An arginine on a strand of the target, an ANTAR domain-containing protein, sits at the heart of this site, met by both acidic and aromatic side chains of an antibody Fv. Every structure here is predicted, and every verdict on binding is calculated from those models, not measured.

Target: MVAVTLTCSDPAPSQLTAEAVTDLIWVHSRHEDRVEHIRTRVDLNCYRIAAAIIADTPDAATMNLRHVCERALQQAPALRGWCLALT

Starting Fv: VH: QVQLQQSGPRLVRPSQTLSLTCAISGDSQSSKRVHWSWIRQSPSRGLEWLGRTYSGYRGGNDYAVSVKSRITVNPDTSRNQFTLQLNSVTPEDTALYYCARLIRYGRDDGRKKWYWGQGTLVTVSS VL: QSALTQPASVSGSPGQSITISCTGTSSDDWFGDFVSWYQQHPDKAPKVLLYEASNRPSGVSSRFSGSKSGNTASLTISGLQAEDQADYHCSSRGFSGPLVFGGGTKLTVL

Predicted structure:
Amino acid sequence: MVAVTLTCSDPAPSQLTAEAVTDLIWVHSRHEDRVEHIRTRVDLNCYRIAAAIIADTPDAATMNLRHVCERALQQAPALRGWCLALT
Amino acid sequence: QVQLQQSGPRLVRPSQTLSLTCAISGDSQSSKRVHWSWIRQSPSRGLEWLGRTYSGYRGGNDYAVSVKSRITVNPDTSRNQFTLQLNSVTPEDTALYYCARLIRYGRDDGRKKWYWGQGTLVTVSS
Amino acid sequence: QSALTQPASVSGSPGQSITISCTGTSSDDWFGDFVSWYQQHPDKAPKVLLYEASNRPSGVSSRFSGSKSGNTASLTISGLQAEDQADYHCSSRGFSGPLVFGGGTKLTVL
């Protein structure tokens, strides 16, 4: 499994549920992203996202997960103000 | 209802090729978000995932490292089935072989159904 | 040798609760989020009891529950019944996406 983090610096009085974030990532995933399974944990101003992704290396799997998340950040109004953490 | 019906020989000689077929009814093999897999079970190794084919697309076969050099899983969309071919078998390949429709976990709970074939006990012996 | 560790056997009396553990090989605290549990009666294919540690598919009794902690997931069967006597397997995802299974646990109902 590989994991990424979405963060928001502004205080957010309401955040999405883990299930809602997972659904948004699935909606913005494509067949070629090779995503098999997604799990989300929600903390204050933080979405931690782990996925099983078919790839040749851990780095390639992480890049695919980052691309899916970047697509979701660009397209989903519910993720406005959120960004992908560098680590 | 989705059903998986297995067929193939129950006895294979060492060094030969084991071939099994899984026929699908009640679903199209081109269903997205599912994987068509082969799994075997033996007393000494328990359940062991062997490999899968990805529906209808140009690529997407994945194999377990332990059998990767000897295994092929092929879709046959014209007959709504998929096959297992395991080359150069030894007595250690004696097992109960299952085909399975395994879901990819997704946003719709109705797509979280798992279907298994009836199992085929294959003996590899002289 | 299985990639995931389960006890070889467990036993209990009717009406009791029992717990079966499944332990991964790494200290990854995401391990349990990807665990599925299967019940297998003699001469039958496995049946999914739980996925994502604790989610029950439609038609699975609420007597089956799951939990996770660190690199370990647990299946609990409450109100043990004679028909619960079976083999129980866990699975998770290996790197690059293949399924990996535990060695299985034989449950005996006394």

Numbering runs sequentially along each chain, not by an antibody scheme. The arginine is target R39, on the strand from E36 to R41. The starting Fv is the first baseline, and any design that outranks the baseline replaces it.

Light-chain D33S, in CDR-L1, sends computed binding sharply down. The aspartate forms salt bridges with target R39 and R41, plus a backbone hydrogen bond with R39. With serine the Fv cannot be placed reliably, which suggests that a small neutral side chain is a poor match for this positive patch.

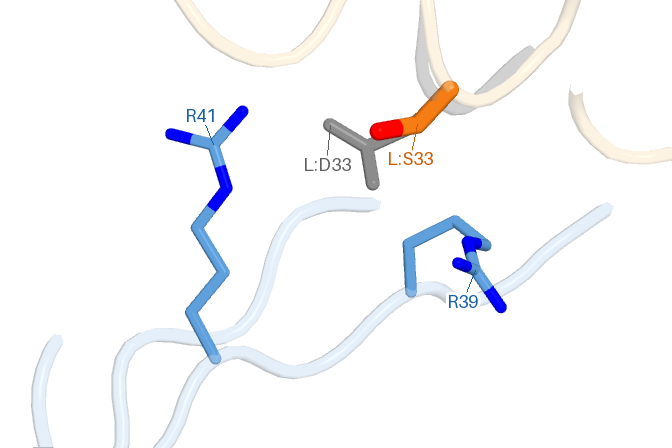
Light-chain D33S laid onto the baseline pose near target R39 and R41, with the old side chain gray, the new one orange and target residues blue. Only one of the repeated predictions is pictured each time, with dashes for its possible hydrogen bonds; the description keeps to bonds found in a majority of the models.

Heavy-chain Y105T, in CDR-H3, leaves predicted binding essentially unchanged. The tyrosine lies against target H37 and shares a backbone hydrogen bond with E36, while threonine makes no lasting contact. Those interactions appear dispensable, and the baseline stays.

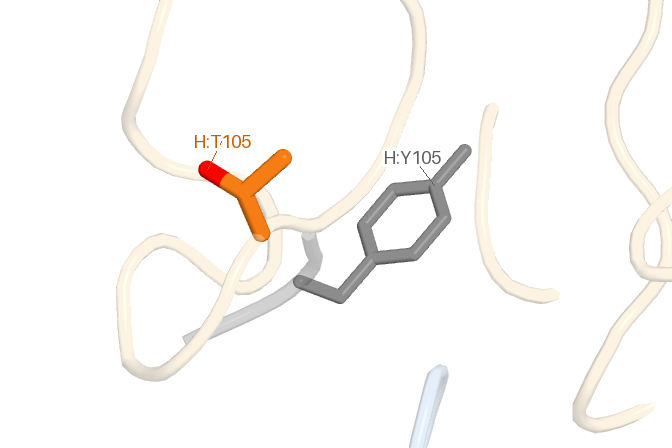
Heavy-chain Y105T, with the old binder laid onto the new pose.

Heavy-chain Y105V with light-chain E52D ranks better and becomes the baseline. The valine only grazes target E36. In CDR-L2, the shorter acid keeps its hydrogen bond to target H37 and trades the R39 salt bridge for a backbone hydrogen bond. Heavy-chain R104 also switches its hydrogen bond from target V35 to H37. The fit along the strand may be closer, but neither edit can be credited alone.

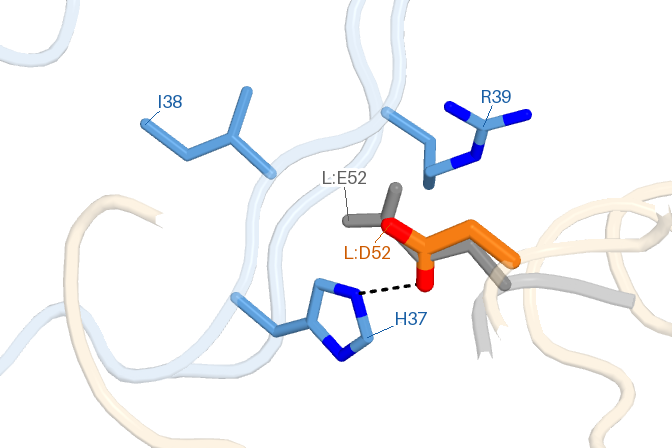
Light-chain E52D beside target H37, I38 and R39.

With light-chain D29Y/F34I, predicted binding is greatly reduced. In the baseline, these CDR-L1 residues supply a salt bridge to target R41 and a ring resting on M1, H37, R39 and A50. The edited Fv docks differently, with the isoleucine on target V27 and the tyrosine brushing P77. Losing the charge, the ring or both could be responsible.

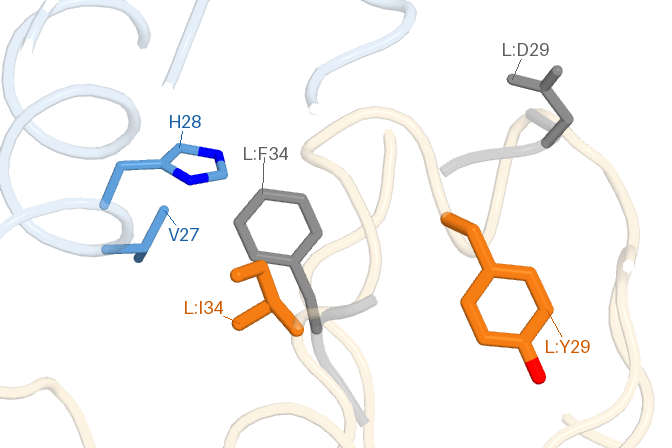
Light-chain D29Y/F34I with target V27 and H28, the old binder laid onto the new pose.

Heavy-chain R52K/R107L is predicted to destabilize the complex. In CDR-H2, lysine preserves the salt bridge to target E36, although heavy-chain H35 loses its hydrogen bond to that residue. In CDR-H3, leucine touches target D23 and V27 but gives up the arginine's W26 contact and D23 salt bridge. That lost charge pair is a plausible cost, though it is not tested separately.

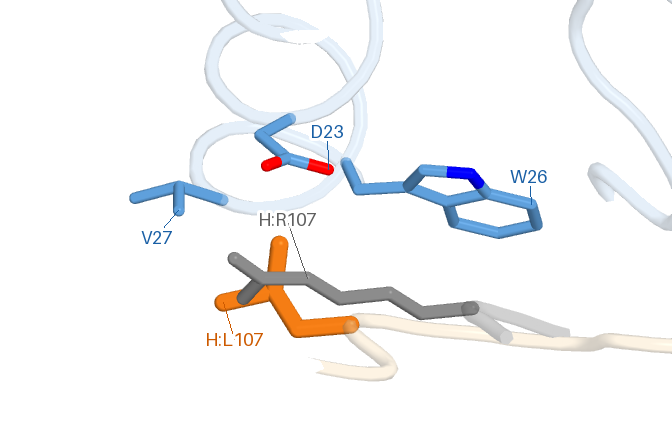
Heavy-chain R107L near target D23, W26 and V27.

Light-chain R93Y, in CDR-L3, improves predicted binding and is carried forward. The arginine forms a salt bridge with target E36 and touches M1 and A52; the tyrosine lies against E36, H37 and A52. The pose shifts, pairing heavy-chain D62 with target R34 and bringing heavy-chain R104 onto target W26. Ring packing and the new pose seem to outweigh the lost bridge, perhaps because heavy-chain R52 already offers target E36 a positive partner.

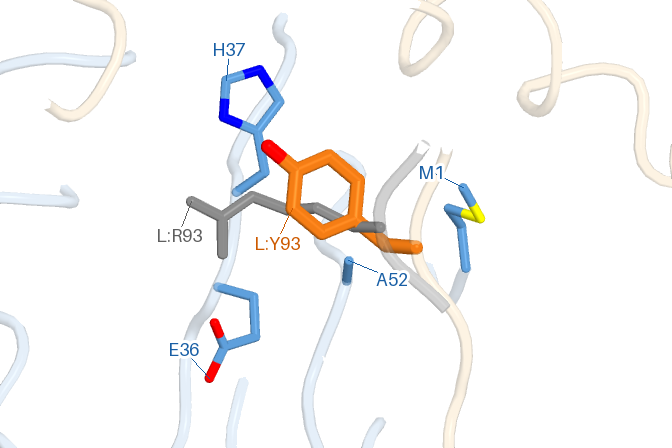
Light-chain R93Y among target M1, E36, H37 and A52, the old binder laid onto the new pose.

Light-chain D52E restores the original glutamate and ranks about level, so the baseline keeps aspartate. In this pose either acid hydrogen-bonds to target H37 and forms a salt bridge with R39. Side-chain length apparently matters little here, another reason not to assign the earlier paired gain to this position alone.

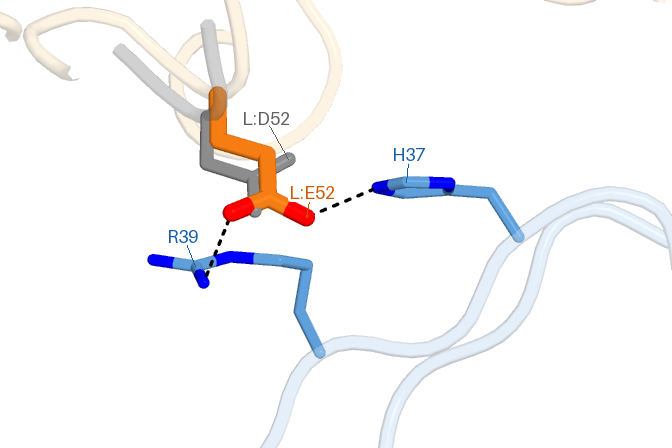
Light-chain D52E next to target H37 and R39.

With light-chain P98A, in CDR-L3, computed binding goes up, and the edit joins the baseline. Proline presses against target E36 and I54, whereas alanine hardly reaches I54. The new contacts appear elsewhere: light-chain S96 makes a backbone-to-backbone hydrogen bond with target A55, and heavy-chain D62 meets target I54. Removing the rigid proline may let the loop settle against the target.

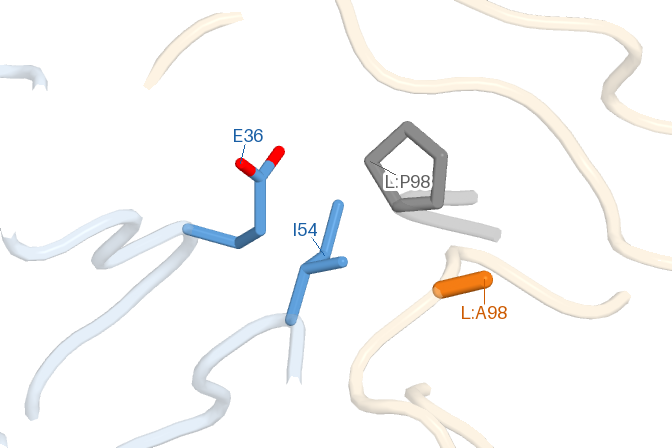
Light-chain P98A beside target E36 and I54.

Light-chain D33G/S96F ranks far worse. Glycine retains the backbone hydrogen bond to target R39 but has no side chain to pair with R41. Phenylalanine covers target A55 and D56, and the A55 hydrogen bond disappears. The earlier serine result at light-chain position 33 makes the missing acid a likely cause, though both edits may contribute.

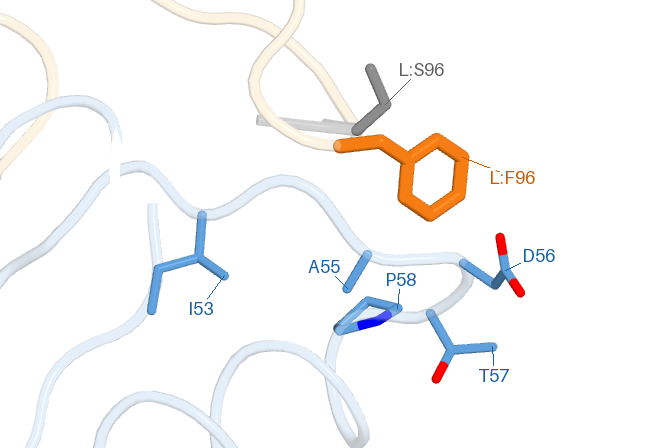
Light-chain S96F with target I53, A55, D56, T57 and P58.

Light-chain F95S makes no real difference to computed binding and is not kept. The CDR-L3 ring rests on target P58, while serine finds no consistent partner. This hydrophobic contact seems to add little, so touching the target does not by itself make an aromatic residue important.

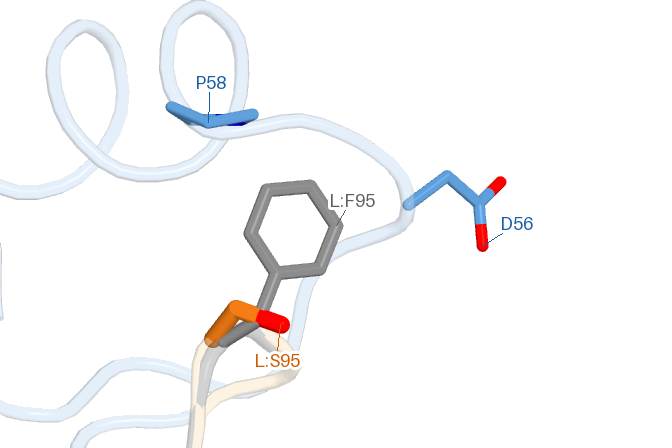
Light-chain F95S near target D56 and P58.

For light-chain F34M/S96I, predicted binding is reduced. Methionine reaches most of the surface under the phenylalanine but misses target I38. Isoleucine only skims target I53 to A55 and loses the serine's backbone hydrogen bond. A flexible chain may replace a flat ring poorly, or a branched residue may disturb CDR-L3; this design cannot separate the two.

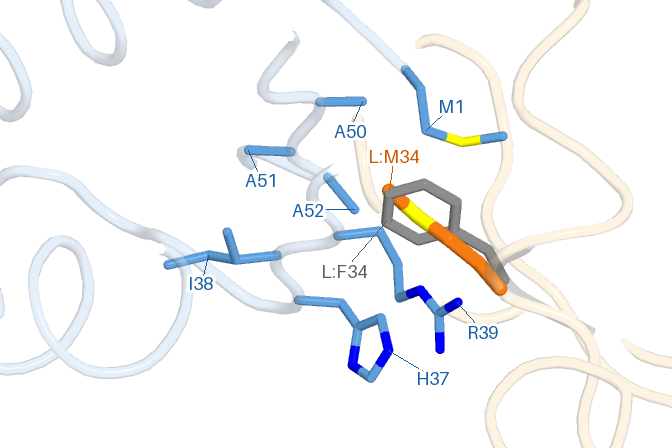
Light-chain F34M among target M1, H37 to R39 and A50 to A52.

Light-chain A98W leaves the ranking about where it is, and alanine stays. Tryptophan makes fuller contact with target I54 without an overall gain. Since very small and very large side chains fare alike, the earlier improvement here probably reflects removing proline more than making room.

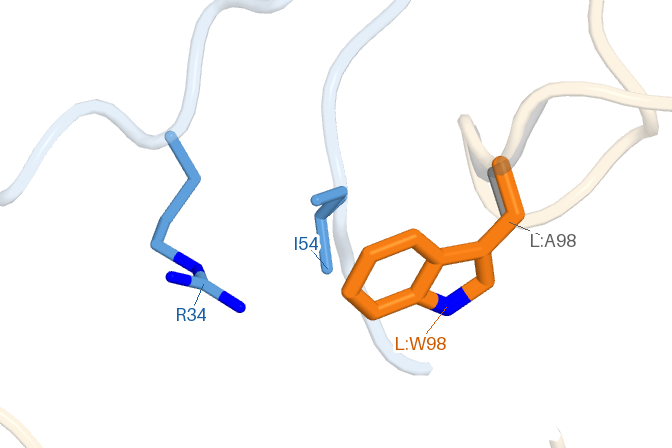
Light-chain A98W beside target R34 and I54.

Light-chain W30S, in CDR-L1, is predicted to destabilize the complex severely. The tryptophan spans neighboring target strands, touching A3, R39, T40, R41, R48 and A50, and with serine no dependable pose emerges. A broad indole can lie against arginine side chains while covering alanines, so it likely acts as an anchor.

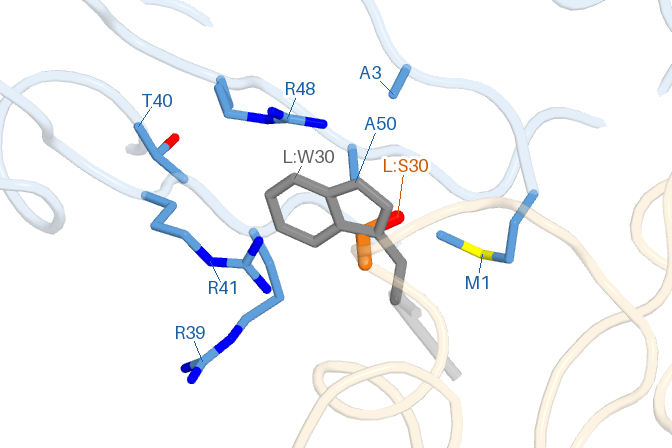
Light-chain W30S with target M1, A3, R39 to R41, R48 and A50.

With light-chain W30V, computed binding again falls a long way. Valine keeps contact with target R48 and A50 but reaches neither A3 nor R39 to R41. A new salt bridge from light-chain D29 to target R48 does not compensate. Hydrophobic character without the ring's reach appears insufficient.

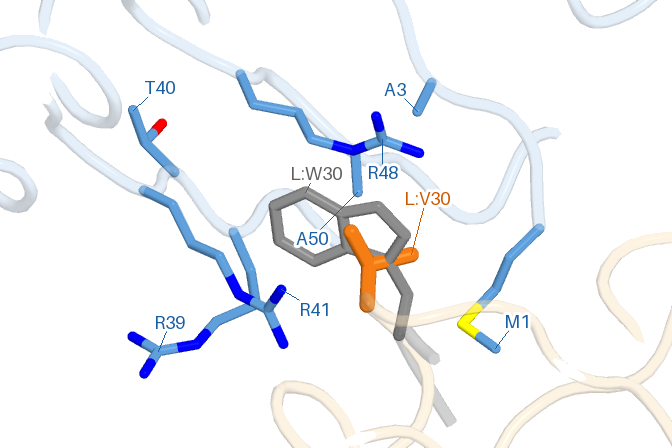
Light-chain W30V with target M1, A3, R39 to R41, R48 and A50.

Light-chain D29S/W30Y ranks far below the baseline. The edits replace an aspartate that has a backbone hydrogen bond with target R41 and shrink the ring lying across the strands. The resulting pose is too uncertain for contacts to be assigned. Tyrosine may be an inadequate substitute for tryptophan, but the simultaneous loss of the acid leaves that open.

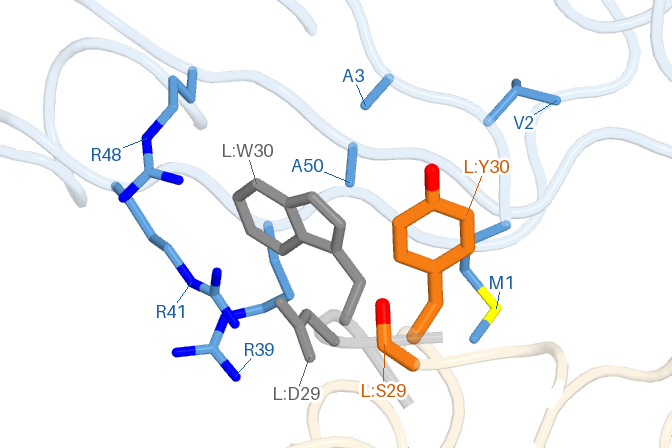
Light-chain D29S/W30Y laid onto the baseline pose near target M1 to A3, R39, R41, R48 and A50.

The best design overall combines heavy-chain Y105V with light-chain E52D/R93Y/P98A. It ranks far better than the start, and its interface is predicted with confidence.

Final Fv: VH: QVQLQQSGPRLVRPSQTLSLTCAISGDSQSSKRVHWSWIRQSPSRGLEWLGRTYSGYRGGNDYAVSVKSRITVNPDTSRNQFTLQLNSVTPEDTALYYCARLIRVGRDDGRKKWYWGQGTLVTVSS VL: QSALTQPASVSGSPGQSITISCTGTSSDDWFGDFVSWYQQHPDKAPKVLLYDASNRPSGVSSRFSGSKSGNTASLTISGLQAEDQADYHCSSYGFSGALVFGGGTKLTVL

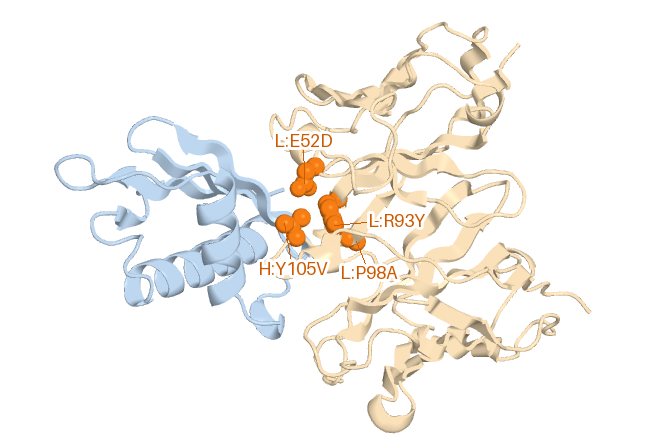
The final complex, with the target pale blue, the binder pale orange and side chains that differ from the start as orange spheres.

Against this target, the predictions favor an aromatic, acidic CDR-L1 over the arginine-rich strands. The clearest cases are light-chain W30 for broad packing and light-chain D33 for negative charge beside target R39 and R41. Light-chain D29, F34 and S96 and heavy-chain R52 and R107 also look worth keeping, although that evidence comes only from paired edits.

Around target E36 and H37, the models prefer tyrosine to arginine at light-chain 93 and accept either acid at light-chain 52. Near target I54, alanine or tryptophan suits light-chain 98, while heavy-chain 105 and light-chain 95 can do without their rings. What to avoid is proline at light-chain 98 and, above all, shrinking the CDR-L1 tryptophan or neutralizing the aspartate at light-chain 33.